The starting design is a 67-residue minibinder whose two helices lie against a largely helical target, a PE domain-containing protein from Thermomonosporaceae.

Target sequence: MSDYRIQAQSMRTAASELERAGERLAEQWKAMLAAVQGMGEPWGSDDIGMLIGMSYKAIEAQADESLTGVAEELGAMAEGLRRAADNHQKAEEKNIKAVSTVYRNG

Starting binder sequence: MEPLYRILSELREYFAGIKKYLSDKIAAKSPEEAKEYEKWFDSIDNKGLDMADGAVDAAGKIVKRVS

Computed backbone of the complex, before any changes:
């Protein structure tokens, strides 16, 4: 079997790794934000405590947007790799079938 | 990979802006508490951004391996 099959499998493995990297980042960020939220009012509920609460909300909102963007980009890269792997596999399968058909009919 | 690097750069700029804005607001009421706020914020910044940097670095290595 040729290098093309090994490369297609390598692309699919890399695609899965990209998806897992995105999932791991999202999990780690959620855990960090939860830890920050648990510390979020050590300053009290006065004017300064309200300012720190605004900081939590701003951090959380931007982290959600940024993580969504990262996850979307990693997903697009993984999809691209899977399409490339599929195209290599389909081209090889067509070549095998064409050879088999000629041999069988001839 | 460029969109990932752009997202990280924008996130860093956003965190720096929030830190300065709120630190200045807190300092107007209590310079001592603004100092403590900055230490707290730096703890979050170091942990959060290091994790994001690590994930993007890992993605770059994965893509380079198959490109």
């Amino acid at each position: 079997m040729s290098d093309y099959r090994i490369q297609a499998q390598s692309m699919r493995t890399a695609a899965s790794e990209l998806e897992r990297a995105g999932e791991r980042l999202a999990e780690q960020w959620k855990a960090m934000l939860a830890a920050v939220q648990g510390m979020g009012e050590p300053w009290g509920s006065d004017d300064i405590g309200m300012l720190i609460g605004m900081s939590y909300k701003a951090i959380e909102a931007q982290a959600d947007e940024s993580l969504t963007g990262v996850a979307e980009e990693l997903g697009a890269m993984a999809e691209g790799l899977r399409r490339a792997a599929d195209n290599h596999q389909k081209a090889e399968e067509k070549n095998i079938k064409a050879v088999s058909t000629v041999y069988r009919n001839g | 990979m460029e969109p990932l690097y752009r997202i990280l750069s924008e996130l860093r700029e956003y965190f720096a802006g929030i830190k300065k804005y709120l630190s200045d607001k807190i300092a107007a009421k209590s310079p001592e508490e603004a100092k403590e706020y900055e230490k707290w914020f730096d703890s979050i910044d170091n942990k959060g951004l290091d994790m994001a940097d690590g994930a993007v670095d890992a993605a770059g290595k994965i893509v380079k391996r198959v490109s």

The binder's first helix runs from Leu4, which rests on target Val70 and Glu73, past target Ser66, Gln62 and Ile59, to binder Ile26 and Lys29, which meet target Ile48. The second helix returns along the neighboring surface. It sets binder Glu36 against target Trp43, binder Met51 against target Gln28 and Met32, and binder Ile62 against target Ala14, Glu17 and Leu18. Near its end, binder Arg65 forms a salt bridge with target Glu17.

All structures here are computer models, and all effects on binding are predictions from assessing their interfaces, not measurements. Each mutant is made from, and compared with, the working design, meaning the best design up to that point.

## Mutant 1: K25R

K25R, in the first helix, performs about as well as the starting design in silico. Binder Lys25 only grazes target Leu51, and arginine makes similarly marginal contact with target Ile48, Leu51 and Ile52. Exchanging positive side chains beside this nonpolar patch seems to matter little, and lysine stays.

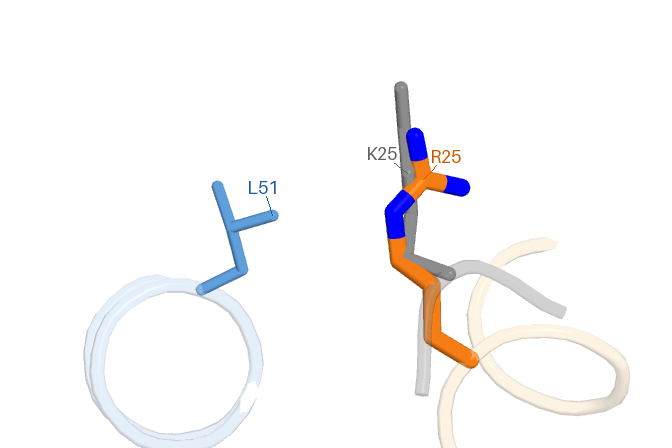
K25R beside target Leu51, with the old side chain in gray, the new one in orange and target residues in blue. These views use one predicted model apiece and draw its polar contacts as dashes; only those that persist from model to model count as bonds in the text.

## Mutant 2: L4Y

The predicted effect of L4Y is strongly negative. Binder Leu4, near the start of the first helix, sits against target Val70 and Glu73, whereas the tyrosine mutant cannot be placed reliably. The larger, more rigid side chain may not fit this site, although the uncertain model cannot establish that. Leucine is retained.

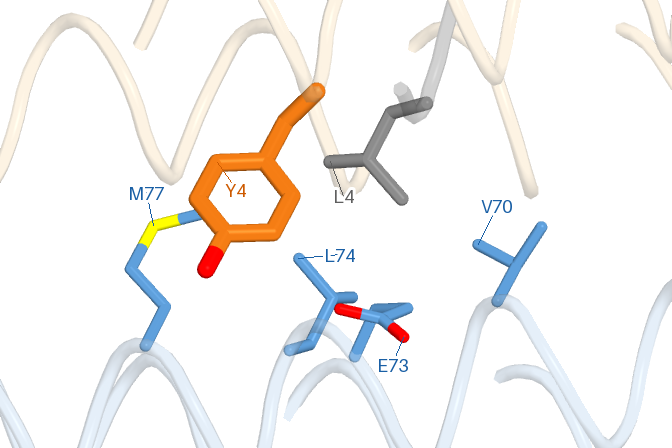
L4Y with target Val70, Glu73, Leu74 and Met77.

## Mutant 3: R65K

R65K, near the end of the second helix, leaves the prediction essentially unchanged. Lysine preserves arginine's salt bridge to target Glu17, though binder Val66 loses contact with target Ala14. Either long, positively charged side chain appears able to serve here. The working design keeps arginine.

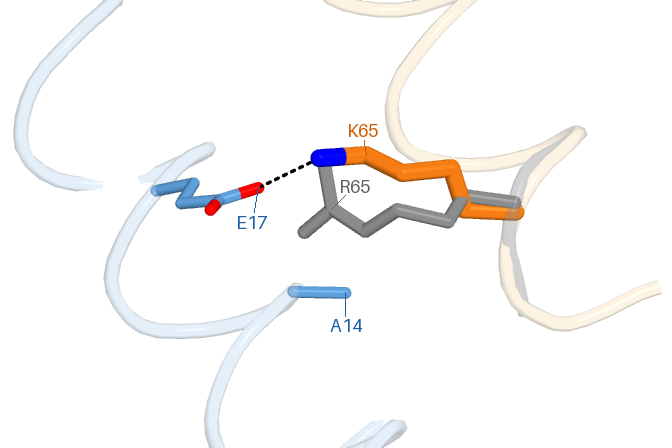
R65K with target Ala14 and Glu17.

## Mutant 4: I44V

I44V is neutral in silico. Binder Ile44, in the second helix, rests on target Val36, while valine, one carbon smaller, only brushes target Met32. The contact with target Val36 therefore seems to contribute little in this background. The mutation is not carried forward.

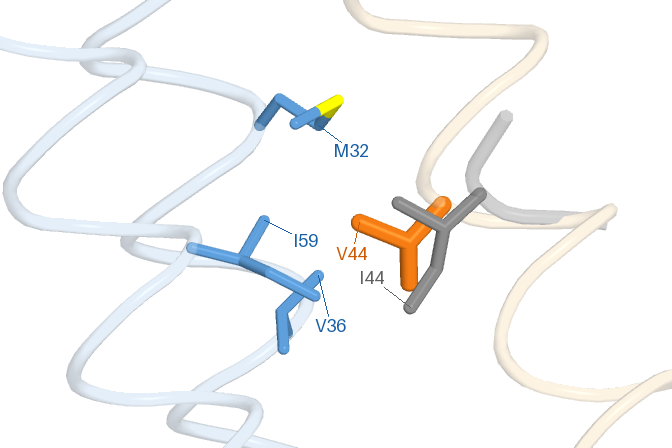
I44V with target Met32, Val36 and Ile59.

## Mutant 5: Y14K

Y14K outperforms the starting design in silico and becomes the working design. Tyrosine and lysine both lie against target Gln62 from the first helix, so the contact changes are elsewhere: binder Trp40 and Ile44 now reach target Ile59, and binder Met51 reaches target Trp29. Replacing a bulky ring with a long, flexible chain may let the second helix settle more closely onto these hydrophobic residues.

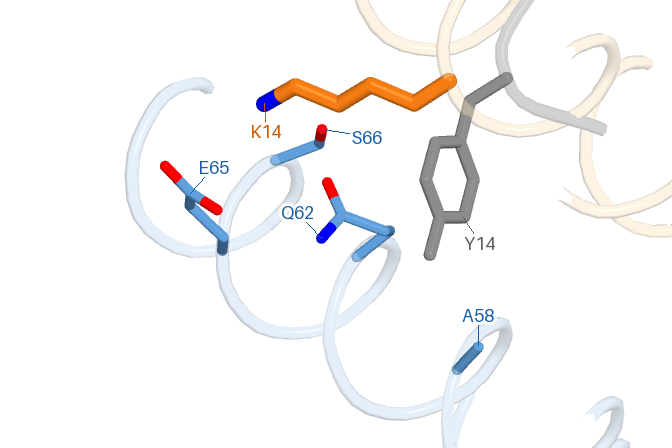
Y14K with target Ala58, Gln62, Glu65 and Ser66.

## Mutant 6: K29R

K29R has a negative predicted effect. Binder Lys29, at the end of the first helix, lies along target Asp47, Ile48 and Leu51 and forms a salt bridge with the aspartate. Arginine keeps only target Ile48. Binder Trp40 and Ile44 also lose target Ile59, although binder Met1 gains target Met77. Charge alone is apparently insufficient, and lysine, which stays, may have the more suitable shape.

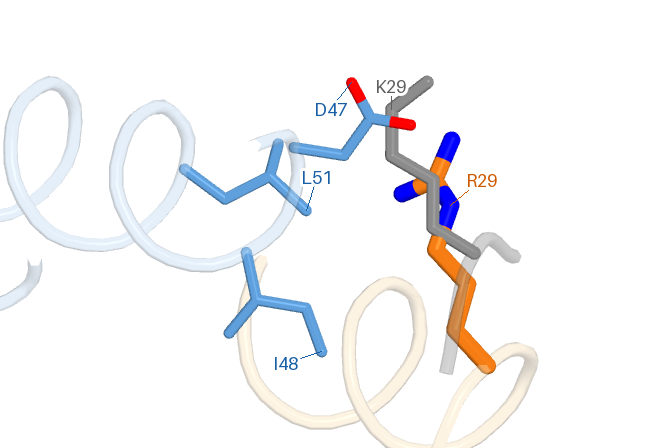
K29R with target Asp47, Ile48 and Leu51.

## Mutant 7: V66L

In silico, V66L underperforms the working design. Binder Val66, the penultimate residue, contacts target Ser10, Met11 and Ala14. Leucine keeps the serine and alanine but trades target Met11 for Leu81. Since both side chains are hydrophobic, the compact shape of valine may account for the preference, and it is kept.

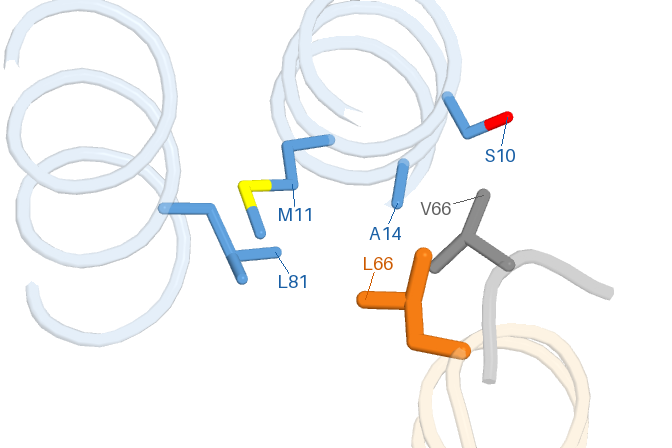
V66L with target Ser10, Met11, Ala14 and Leu81.

## Mutant 8: P3K

P3K makes no appreciable difference to the prediction. Binder Pro3, at the start of the first helix, touches target Glu73, and lysine adds a salt bridge to the same residue. The attraction may be offset by the cost of ordering and partly desolvating a flexible side chain. Proline remains.

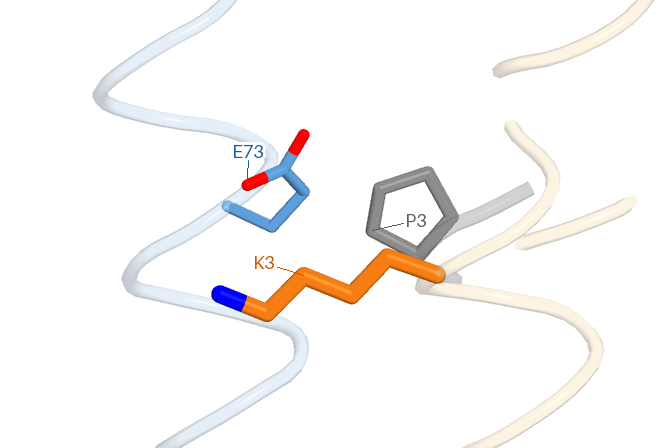
P3K beside target Glu73.

## Mutant 9: R65Y

R65Y underperforms by a wide margin in silico and is set aside. Tyrosine lacks the charge with which binder Arg65 pairs with target Glu17, and the mutant has no dependable modelled arrangement. Given that lysine is tolerated, the lost charge is a plausible contributor, perhaps compounded by the bulk of the ring.

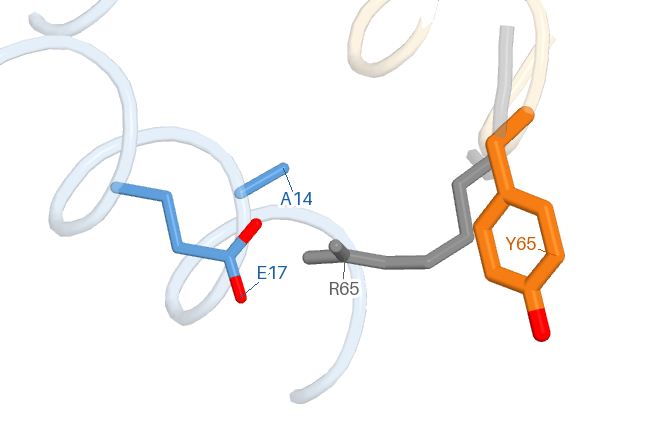
R65Y with target Ala14 and Glu17.

## Mutant 10: L11N

For L11N, the predicted effect is negative. Binder Leu11, in the first helix, rests on target Ser66. Asparagine maintains that contact and forms hydrogen bonds to target Gln62 and Ser66, but binder Ile7 loses target Val70 and binder Ile44 loses target Ile59. The new bonds, which compete with bonds to water, probably do not repay the lost hydrophobic packing. Leucine stays.

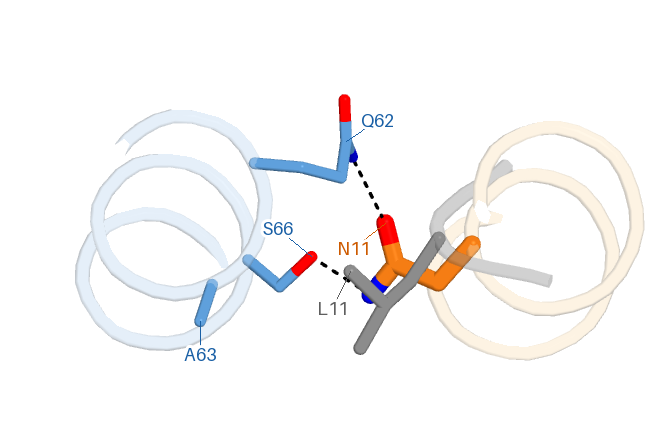
L11N with target Gln62, Ala63 and Ser66.

## Mutant 11: I18Y

I18Y is level with the working design in silico and is not adopted. Binder Ile18, in the first helix, contacts target Ala58, Ile59 and Gln62, and tyrosine gives up the glutamine. Elsewhere, binder Leu22 gains target Ile52, binder Lys29 forms a salt bridge with target Asp46, and binder Tyr37 hydrogen-bonds to the backbone of target Trp43. However, binder Ile26 loses target Ile48 and Leu51, and binder Lys29 no longer lies against target Asp47. The gains and losses appear to cancel.

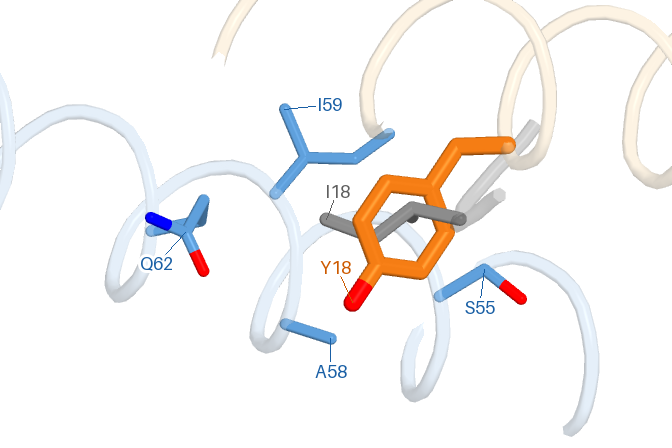
I18Y with target Ser55, Ala58, Ile59 and Gln62.

## Mutant 12: E33Q

The predicted effect of E33Q is negligible. Binder Glu33, early in the second helix, leans on target Ile48, as does the similarly shaped glutamine, and binder Ile44 picks up target Met32. The negative charge seems dispensable here, but removing it brings no advantage, so glutamate remains.

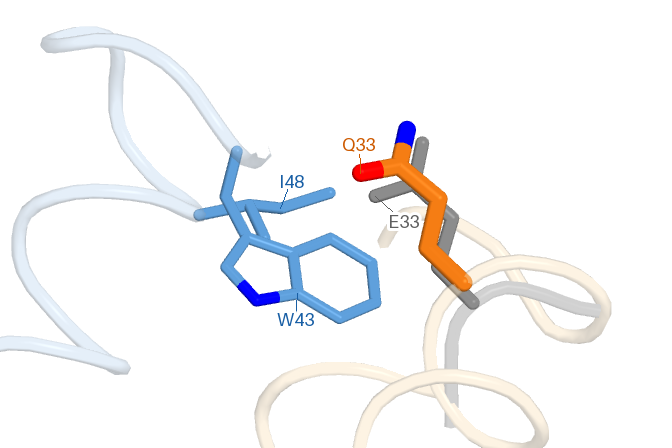
E33Q with target Trp43 and Ile48.

## Mutant 13: R65N

R65N underperforms in silico. The salt bridge from binder Arg65 to target Glu17 disappears, and the short, neutral asparagine finds no lasting contact with the target. Together with the lysine and tyrosine mutants, this suggests that the position needs a positive charge with enough reach. Arginine is kept.

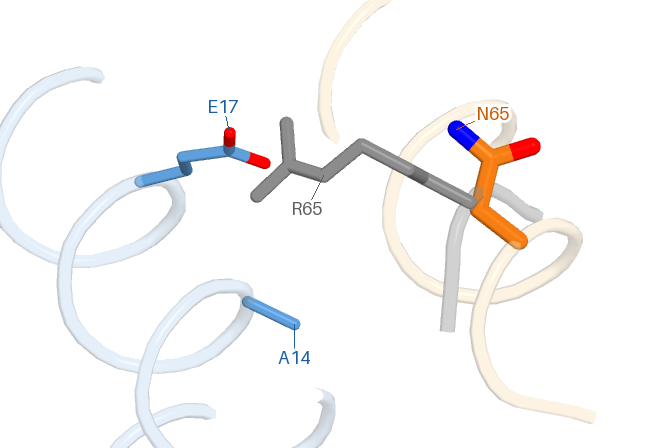
R65N with target Ala14 and Glu17.

## Mutant 14: K14S

With K14S, the predicted effect is negative. Serine still touches target Gln62, as binder Lys14 does, but binder Trp40 loses target Ile59. Simply removing the original tyrosine ring thus seems insufficient to explain the advantage of lysine, whose length or charge probably also matters. Lysine stays in the working design.

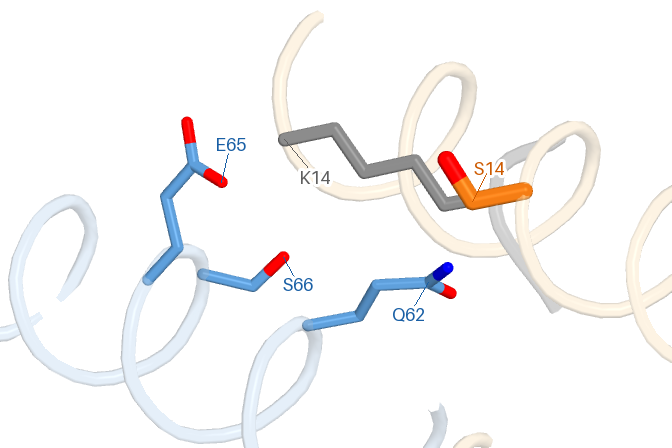
K14S with target Gln62, Glu65 and Ser66.

## Mutant 15: L22Y

L22Y has a positive predicted effect. In the working design, binder Leu22 contacts target Met54 and Ser55 from the first helix. Tyrosine holds both and extends to target Leu51, while binder Ile18 gains target Ser55. The broad ring probably covers this stretch of target helix more fully. The working design now carries Y14K/L22Y.

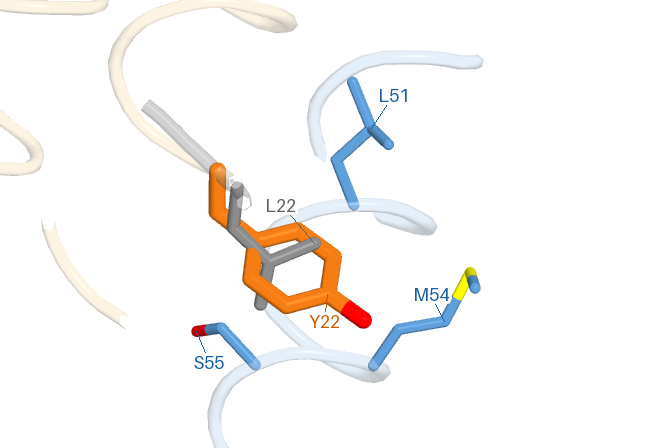
L22Y with target Leu51, Met54 and Ser55.

## Mutant 16: E36Q

E36Q greatly underperforms the working design in silico. Binder Glu36, in the second helix, lies against target Trp43, whereas glutamine has no persistent partner and the binder shifts on the target. Binder Pro3, Leu4 and Ile7 lose target Glu73, Met77 and Ser66, respectively, while binder Met1, Leu11 and Lys14 gain target Met77, Ala63 and Ile59. The contacts do not explain why so modest a substitution moves the binder. Glutamate is retained.

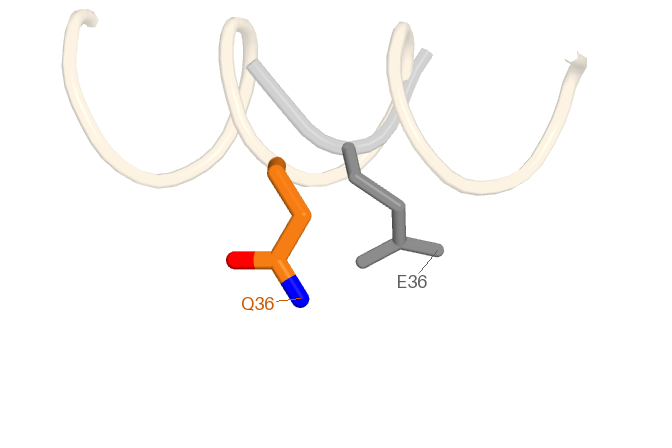
E36Q, with the previous binder superimposed on the mutant's pose.

## Mutant 17: G48I

The predicted effect of G48I is strongly positive. Binder Gly48, midway along the second helix, has no side chain and scarcely reaches target Trp29. Isoleucine nestles against target Trp29, Met32 and Ala63. Binder Ile44 also gains target Met32, although binder Ile18 loses target Ser55. The new side chain likely fills a vacant hydrophobic space, and replacing glycine may also steady the helix. The working design becomes Y14K/L22Y/G48I.

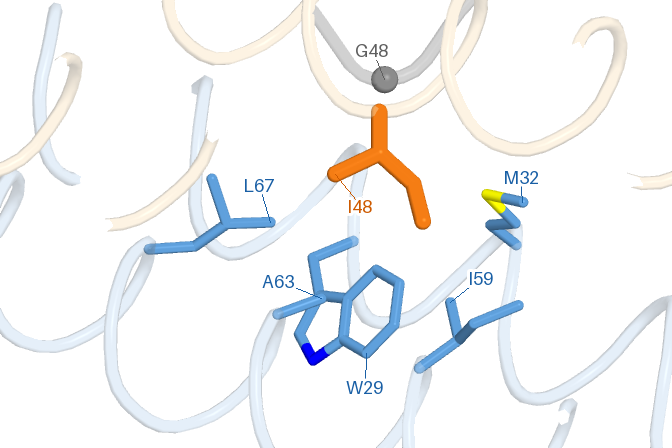
G48I with target Trp29, Met32, Ile59, Ala63 and Leu67.

## Mutant 18: K47W

K47W underperforms severely in silico and is not kept. Binder Lys47, in the second helix, rests on target Met32. Tryptophan adds contact with target Trp29 and a hydrogen bond to the backbone of target Gln28, but the binder is displaced. Binder Pro3 loses target Glu73, binder Leu4 leaves target Glu73 and Leu74 for Leu25, and binder Leu11 and Lys14 gain target Ala63 and Ile59, respectively. Accommodating the large ring seems to cost the first helix its original seating.

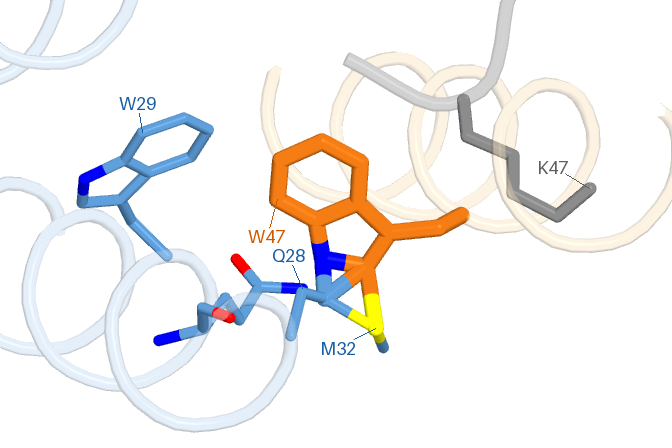
K47W with target Gln28, Trp29 and Met32.

## Mutant 19: Y37F

Y37F roughly matches the working design in silico. Binder Tyr37, in the second helix, both touches and hydrogen-bonds to target Ser55. Phenylalanine keeps the contact without the bond, and binder Ile18 and Trp40 lose target Ile59. The hydroxyl appears unnecessary, and lost contact with target Ile59 evidently does not always carry a penalty. Tyrosine stays.

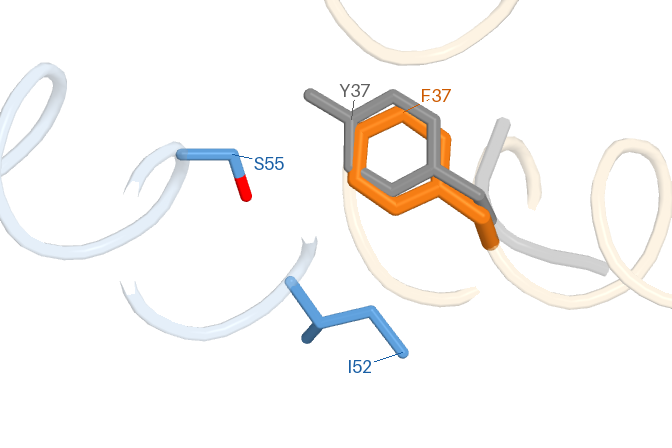
Y37F with target Ile52 and Ser55.

## The final design

The best design of the series is Y14K/L22Y/G48I, which far outperforms the starting design in silico and has a confidently predicted interface.

Final binder sequence: MEPLYRILSELREKFAGIKKYYSDKIAAKSPEEAKEYEKWFDSIDNKILDMADGAVDAAGKIVKRVS

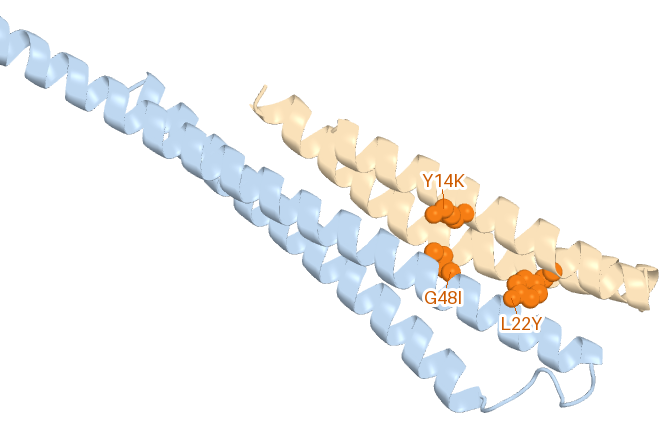
The whole final complex, with the target in pale blue, the binder in pale orange and the side chains that differ from the start as orange spheres.

## What the target wants from a binder

The predictions favor a well-filled hydrophobic interface along both binder helices. The largest gain comes from isoleucine at binder position 48, against target Trp29, Met32 and Ala63, and a further gain from tyrosine at binder position 22, over target Leu51, Met54 and Ser55. Leucine is preferred to the tested alternatives at binder positions 4 and 11, as is compact valine at 66. In the final model, binder Phe15, Ile18, Trp40, Phe41 and Ile44 surround target Ile59, while binder Met51, Ala55 and Ile62, which are not varied, continue the packing along the second helix.

Among the binder's charged positions, the predictions favor lysine at 14 beside target Gln62, lysine at 29 for target Asp47, glutamate at 36 beside target Trp43, and arginine or lysine at 65 for target Glu17. Binder positions 3, 18, 25, 33, 37 and 44 each tolerate the substitution tested, without benefit.

The models argue against tyrosine at binder position 4, tryptophan at 47, short polar residues at 11 or 14, and loss of charge at 36 or 65. Even conservative exchanges such as K29R and V66L carry a predicted cost. An added hydrogen bond or salt bridge is not in itself enough to improve predicted binding, and the favored mutants are those that extend nonpolar packing while leaving the binder seated as before.